# Mutations in a minibinder against an Actinomyces DUF86 domain-containing protein

The target was a DUF86 domain-containing protein from Actinomyces.

Target sequence: MRLTAYQLCQEALLHCERARRYAERDLSDPVVVDAIALRMAAMIDVLHRLPDSVRQECFGDEWGDIWGMRNRIVHGYMTVDPRVITLTVQQDLAQVEHEVRCWMQDHAQ

Starting binder sequence: SRSDRIVELQEERGRKREELRASGASRERIREAMKEINDFAAKALSSDPDEQDEGIEGMEEALRRA

The two are predicted to dock like this:
Amino acid sequence: MRLTAYQLCQEALLHCERARRYAERDLSDPVVVDAIALRMAAMIDVLHRLPDSVRQECFGDEWGDIWGMRNRIVHGYMTVDPRVITLTVQQDLAQVEHEVRCWMQDHAQ
Amino acid sequence: SRSDRIVELQEERGRKREELRASGASRERIREAMKEINDFAAKALSSDPDEQDEGIEGMEEALRRA
């Protein structure tokens, strides 16, 4: 059974919550940094499965940058300096989460 | 270092976004105001040193204009 757009958003937010929780751990541990990167990429991969119209409503013209960020994460360049991944979680992932939650609020039953 | 500079610019990018949010700017207004900065931020995280330098320089200029 295929997930609805709303259910895909719910799944994306679960990955986001895990990334946020991992960011509270010891970032000098490379396993923690890799786990954060994995969860951020997973969130974006779930959002990639949304219908184009839903992604346009959530992110407008920003989707290309979000997908570019996902590709840089999976190639490991954001994990070279843990400060970069920390800022990405605090700023970029948080903004993606905010847009998803706004869309879900507008389409809640 | 290049890494230190990227961190500084990302912190400044974050502060700019928060300034807009605190001023009451709408989501669309913030998206529009931040677009150029965000495009260069993506380049600054590239593995290609030339693209990285383009991103850093572009962020510096875009943040100054913002």

All structures and binding changes were computed rather than measured, with each outcome reflecting how a structure prediction model scored that variant's interface.

## G14W

G14W, in the binder's first helix, was predicted to impair binding relative to the starting design. The glycine had only grazed target Q91. Tryptophan packed against that residue, while binder V7 reached target L87 and binder R17 gained packing and a hydrogen bond with target Q95. These added contacts did not explain the decline, and the starting design remained the template.

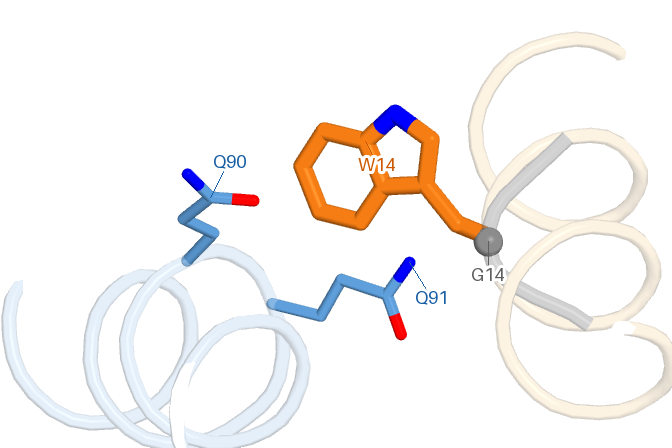
G14W is shown near target Q90 and Q91, with the old residue in gray, the new side chain in orange and the target's residues in blue. These views use one predicted model apiece and draw its polar contacts as dashes; only those that persist from model to model count as bonds in the text.

## S3R + A42I

The S3R + A42I mutant was a better predicted binder than the template. In the first helix, S3 had made only marginal contact with target D81 and R83, whereas arginine packed against D81 and formed a salt bridge with it. In the second helix, isoleucine kept the alanine's backbone hydrogen bond to target R72 and added packing against target D65, G68 and M69.

Elsewhere, binder R31 gained a salt bridge with target E62 and binder L45 settled against target R72, although binder Q10 lost its backbone hydrogen bond to target Q91. Both the new charge pair and the larger nonpolar surface were plausible benefits, but neither mutation was tested alone. This mutant became the template.

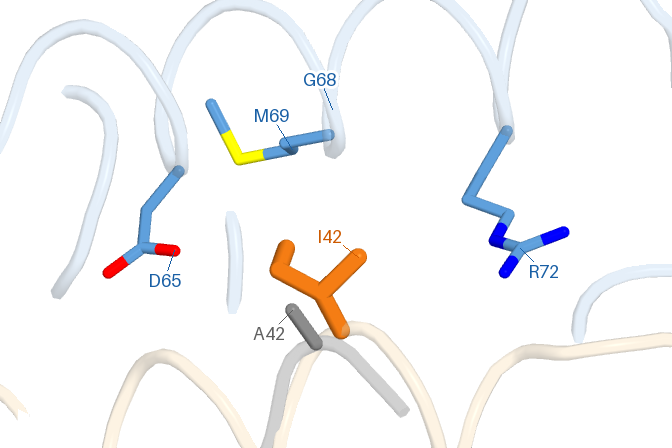
A42I is shown with target D65, G68, M69 and R72.

## N38F + L45Y + G55A

Predicted affinity increased with N38F + L45Y + G55A. In the binder's second helix, N38 had been only loosely in touch with target E62 and D65; phenylalanine packed against target D65, I66 and M69. L45 had rested on target R72 alone. Tyrosine extended that packing to target M69, I73, V80 and V84, and both contacted and hydrogen-bonded to target T88. Position 55, in the third helix, had no stable target contact as either glycine or alanine.

A tyrosine ring suits a largely hydrophobic patch with a threonine available to meet its hydroxyl, and alanine generally stabilizes a helix better than glycine. The individual contributions could not be separated, however. The gain came even though binder R31 lost its salt bridge with target E62 and binder R3 came close to the like-charged target R83. All three mutations were carried into the template.

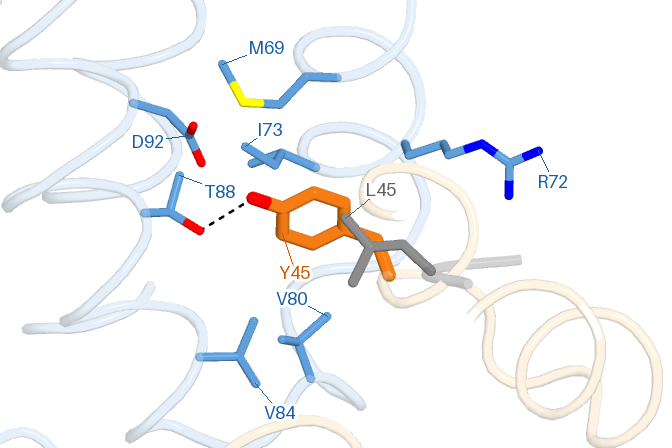
L45Y is shown with target M69, R72, I73, V80, V84, T88 and D92.

## M34I + K35I

M34I + K35I made the binder far less likely to bind, by the model. Both positions lay in the second helix. M34 had no consistent target contact, but K35 had packed against target D61 and E62 and formed a salt bridge with target D65. The mutant could not be placed on the target with confidence, so its contacts were unknown. Removing a positive charge from this acidic surface may have been costly, as may putting adjacent beta-branched residues into a helix. The template was kept.

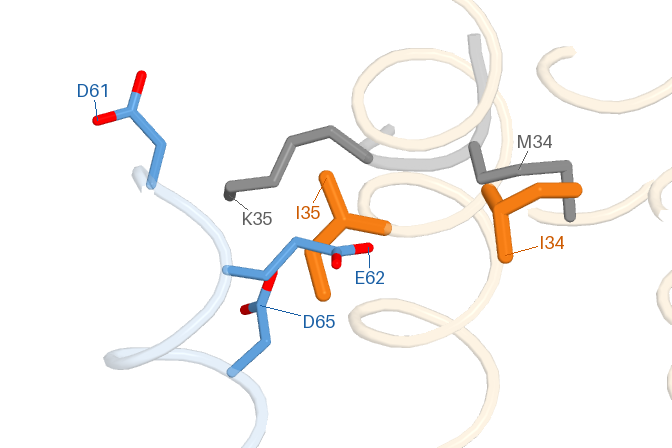
M34I + K35I is overlaid on the template's pose beside target D61, E62 and D65.

## V7I + Q10Y + M34I

By the score, V7I + Q10Y + M34I was greatly inferior to the template. In the first helix, isoleucine at position 7 extended the valine's packing from target R83 to V84 and L87. Q10 had only brushed target V84, L87 and Q91; tyrosine packed against L87, made a backbone hydrogen bond to Q91 and hydrogen-bonded to target D92. Position 34 still made no lasting target contact.

Binder R13 and F38 also gained contacts, while binder R17 lost its packing on target Q95 and binder R31 lost its hold on target C58 and F59. This exchange did not readily account for so large a decline. M34I had now appeared in two much poorer predicted binders, which made it a suspect without isolating it. None of these mutations was retained.

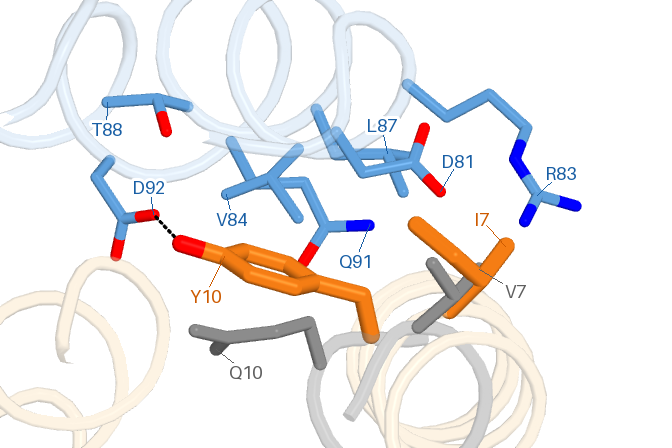
V7I and Q10Y are shown with target D81, R83, V84, L87, T88, Q91 and D92.

## Q10Y

On its own, Q10Y was predicted to improve binding. In place of the glutamine's glancing contacts, tyrosine packed against target V84 and L87 and made a backbone hydrogen bond to target Q91. The ring probably covered these nonpolar side chains better than glutamine could. Binder R13 and R17 gained hydrogen bonds to target Q91 and Q95, respectively, and binder Y45 reached target I85.

Binder R27 lost contact with target C102, and binder R31 again let go of target C58 and F59, so those contacts appeared dispensable. The comparison also suggested that the preceding mutant's decline came from V7I, M34I or their combination with the tyrosine. Q10Y joined the template.

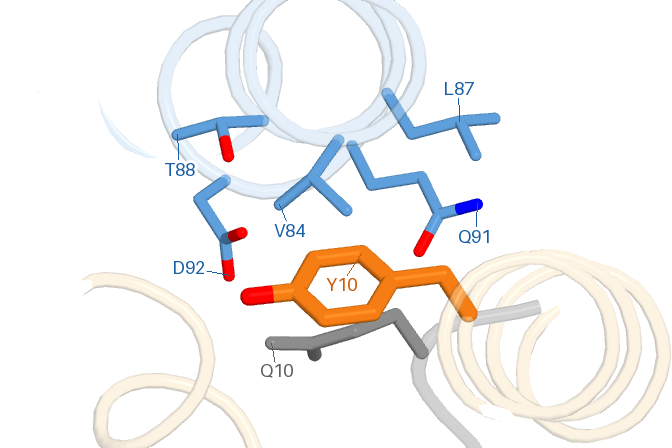
Q10Y is shown with target V84, L87, T88, Q91 and D92.

## R31E

The charge reversal R31E gave a poorer predicted binder. In the template, this second-helix arginine packed against target E62 and formed salt bridges with both E62 and target E99. Glutamate lost those interactions and put a negative charge near the same acidic residues. Exchanging attraction for repulsion was the likely cause, and R31 was kept.

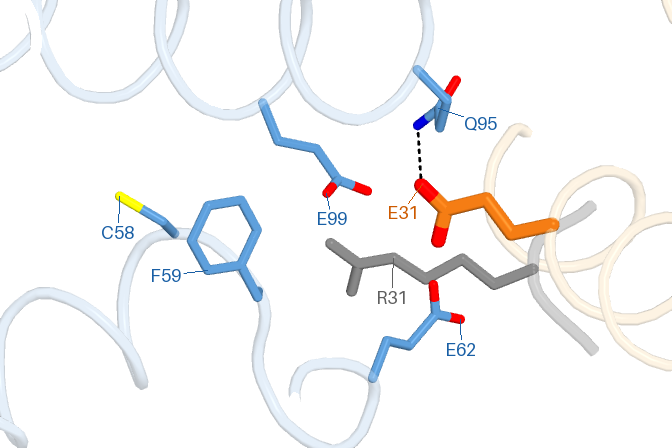
R31E is shown with target C58, F59, E62, Q95 and E99.

## R13L

Predicted affinity decreased sharply with R13L. From the first helix, R13 had hydrogen-bonded to target Q91 and formed a salt bridge with target D92. A leucine side chain can do neither, and the model found no reliable binding arrangement for the mutant. As a single mutation, it gave direct evidence that this position mattered, probably through those polar interactions. The template was unchanged.

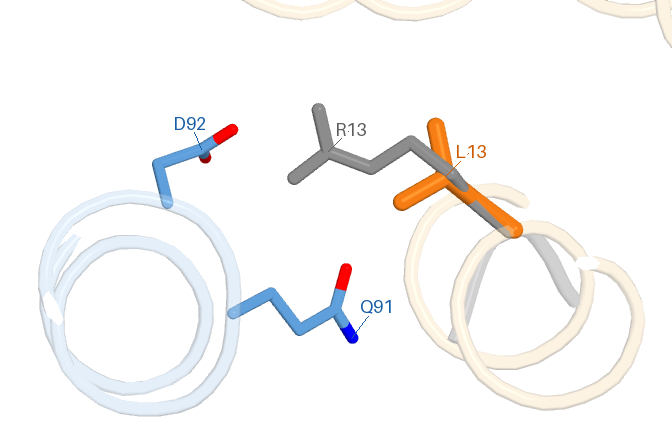
R13L is overlaid on the template's pose beside target Q91 and D92.

## R13H + R27Y

R13H + R27Y was predicted to impair binding severely. R13 had engaged target Q91 and D92, and R27, in the second helix, had formed a salt bridge with target E99. The mutant's placement was too uncertain to assign new contacts. Histidine is shorter than arginine and mostly neutral, and tyrosine is uncharged, so both salt bridges were probably forfeited. The sensitivity of position 13 could have been enough to explain the result, leaving the effect of R27Y unknown. Both arginines stayed.

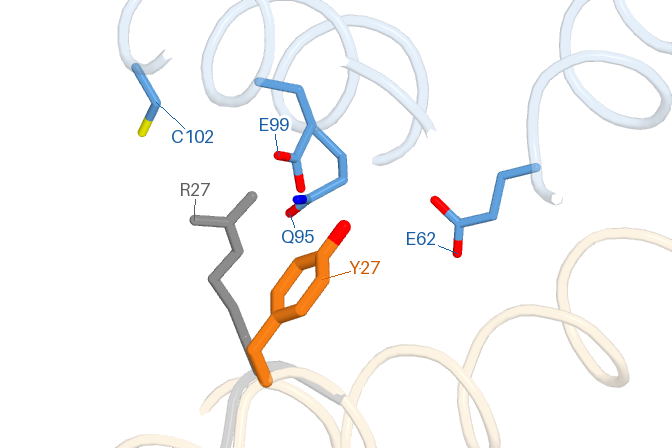
R27Y is overlaid on the template's pose beside target E62, Q95, E99 and C102.

## Y10K + E11N + R13M

The model rated Y10K + E11N + R13M much less likely to bind than the template. These mutations altered the first-helix face that had met target V84, L87, Q91 and D92, and the binder shifted position. K10 now lay against target L38 and M13 against target Y77, while N11 had no persistent contact to replace the glutamate's packing on target L87. Binder R17 also lost its hydrogen bond to target Q95.

Methionine, like leucine and histidine, presumably could not stand in for arginine at position 13, though the loss of the Y10 ring may also have contributed. The mutant was set aside.

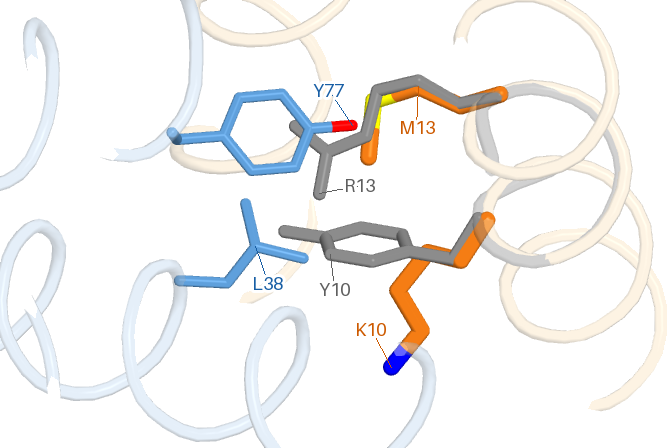
Y10K and R13M are shown near target L38 and Y77, with the old binder overlaid on the new pose.

## R31P + Y45W

R31P + Y45W was inferior to the template by the score. Proline gave up the arginine's salt bridges with target E62 and E99 and had no stable contact of its own. Tryptophan kept the tyrosine's packing and a hydrogen bond to target T88, and spread onto target M40, G76 and Y77. Binder Y10 traded its packing on target V84 for hydrogen bonds to target T88 and D92, and binder K35 lost its salt bridge with target D65.

Losing R31 was a plausible cause, consistent with R31E, and proline may also have distorted the second helix. Whether tryptophan alone would have helped remained open. Neither mutation was adopted.

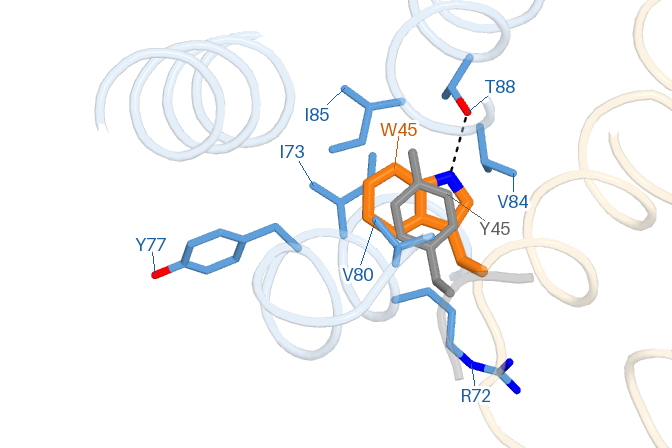
Y45W is shown with target R72, I73, Y77, V80, V84, I85 and T88.

## A44I + E51Q

A large drop in predicted affinity followed A44I + E51Q. In the second helix, A44 had lightly touched target V80 and V84, and the bulkier isoleucine made no sustained target contact. In the third helix, E51 had formed a salt bridge with target R72, which neutral glutamine did not replace with any stable interaction. The lost charge pair may have mattered, or isoleucine may have fitted poorly beside binder Y45. The template stood.

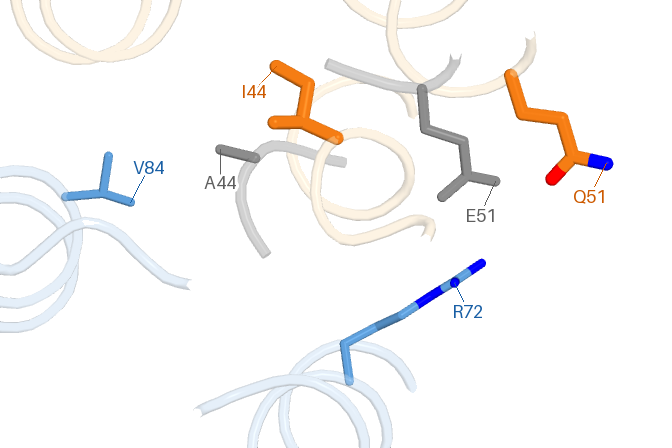
A44I + E51Q is shown with target R72 and V84.

## E11M + R27Q

The E11M + R27Q mutant was a far poorer predicted binder. Methionine packed against target L87, as the glutamate had, whereas glutamine at position 27 lost the salt bridge with target E99 and made no regular contact. That charge pair was the more visible loss, in keeping with R27Y, but neither position was ever mutated alone. E11 and R27 were retained.

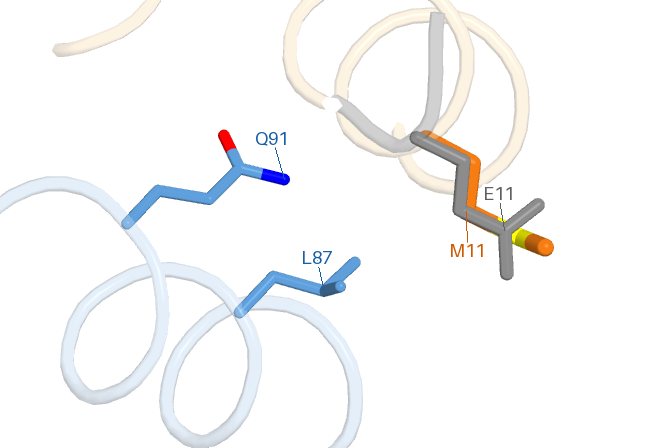
E11M is shown with target L87 and Q91.

## V7N + R17K + I42G

With V7N + R17K + I42G, binding was predicted to be greatly impaired. In the template, V7 packed against target R83, R17 hydrogen-bonded to target Q95, and I42 packed against target M69 and R72. No dependable model of the complex emerged for the mutant. Asparagine and glycine removed nonpolar surface and are both weak helix formers, while lysine kept the charge but not the reach of arginine. Any of these could have contributed, and the template was kept.

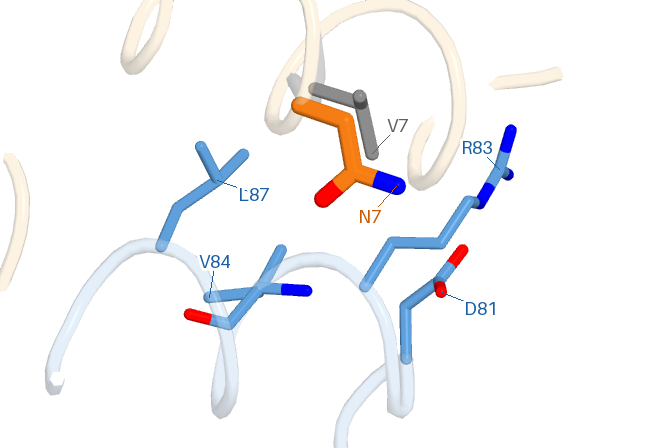
V7N is overlaid on the template's pose beside target D81, R83, V84 and L87.

## D4N + K35Y

D4N + K35Y scored as markedly inferior. In the first helix, asparagine reduced the salt bridge between D4 and target R83 to a hydrogen bond. Tyrosine at position 35 packed against target E62 and D65 and hydrogen-bonded to E62, but could not preserve the lysine's salt bridge with D65.

The binder moved on the target. Its Y10 and R17 gained polar contacts with target D92, but R17 lost target Q95, R31 lost its salt bridge with target E99, and F38 came away from target D65. Neutral hydrogen bonds appeared to be poor substitutes for the original charge pairs, although the two mutations could not be judged separately. Neither was carried forward.

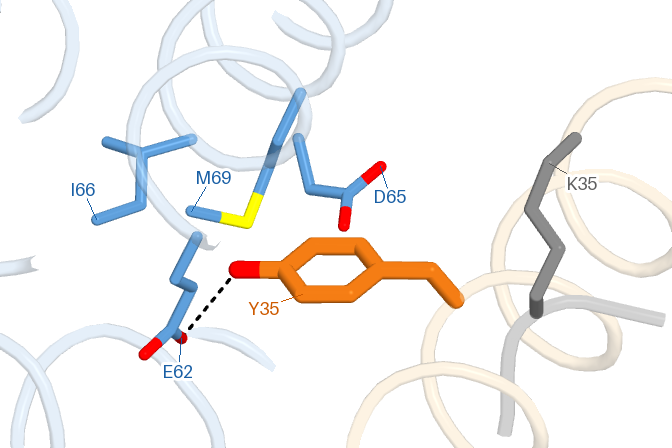
K35Y is shown near target E62, D65, I66 and M69, with the old binder overlaid on the new pose.

## F38W + Y45I + S46Y

F38W + Y45I + S46Y left the binder much less likely to bind, according to the model. F38 had packed against target D65, M69 and D92; tryptophan kept M69 and turned to target R72. Isoleucine at position 45 held only target V80 and V84, losing the tyrosine's packing on target R72, I73 and I85 and its hydrogen bond to target T88. In the following loop, S46 had skimmed target R72, and tyrosine instead rested on target V80.

The binder again shifted, and its E51 lost the salt bridge with target R72. Reduced coverage of the hydrophobic patch was a reasonable explanation, though the two enlarged side chains may also have displaced the binder. The template was unchanged.

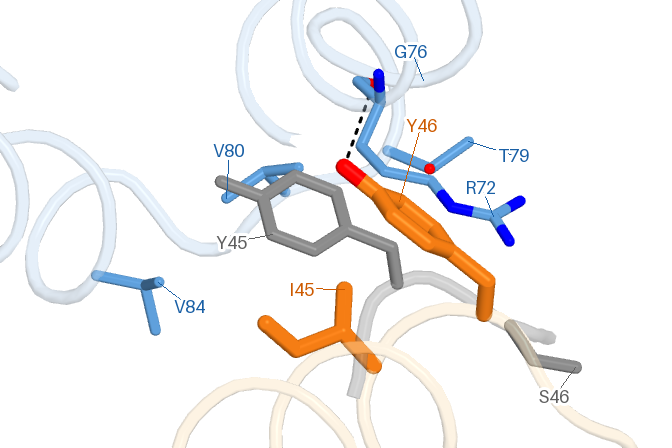
Y45I and S46Y are shown near target R72, G76, T79, V80 and V84, with the old binder overlaid on the new pose.

## The final design

The best design was the template that carried S3R + Q10Y + N38F + A42I + L45Y + G55A. It was a far better predicted binder than the starting design, and its interface was modelled with confidence.

Final binder sequence: SRRDRIVELYEERGRKREELRASGASRERIREAMKEIFDFAIKAYSSDPDEQDEAIEGMEEALRRA

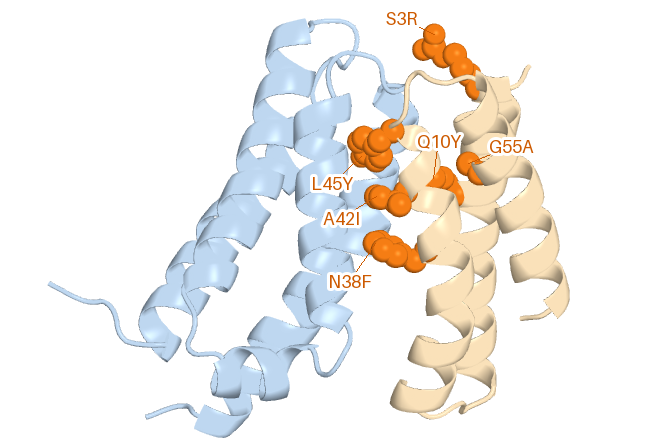
The whole final complex is shown with the target in pale blue, the binder in pale orange and the side chains that differ from the start as orange spheres.

## What the predictions favored

The predictions favored aromatic and nonpolar packing flanked by matched charges. On the binder's first helix, tyrosine at position 10 covered target V84 and L87, and it was the only gain traced to a single mutation. On the second helix, F38 and I42 covered target M69, while Y45 lay across target R72, I73, V80, V84 and I85 and hydrogen-bonded to T88. Those three residues arrived alongside other mutations, so their individual worth was less certain.

Among the charges, the evidence was clearest for arginine at binder position 13, facing target Q91 and D92, and at position 31, facing target E62 and E99. Combined mutants gave weaker support for keeping binder R27 opposite target E99, K35 opposite target D65, and the acidic D4 and E51 opposite target R83 and R72. Binder R3 added a salt bridge with target D81.

The predictions argued against neutralizing or reversing these charges, against shrinking the side chains at binder positions 42 and 45, and against tryptophan at position 14. M34I also warranted caution despite making no stable target contact. Extra contacts alone were an unreliable guide, since several mutants gained them and were still poorer predicted binders.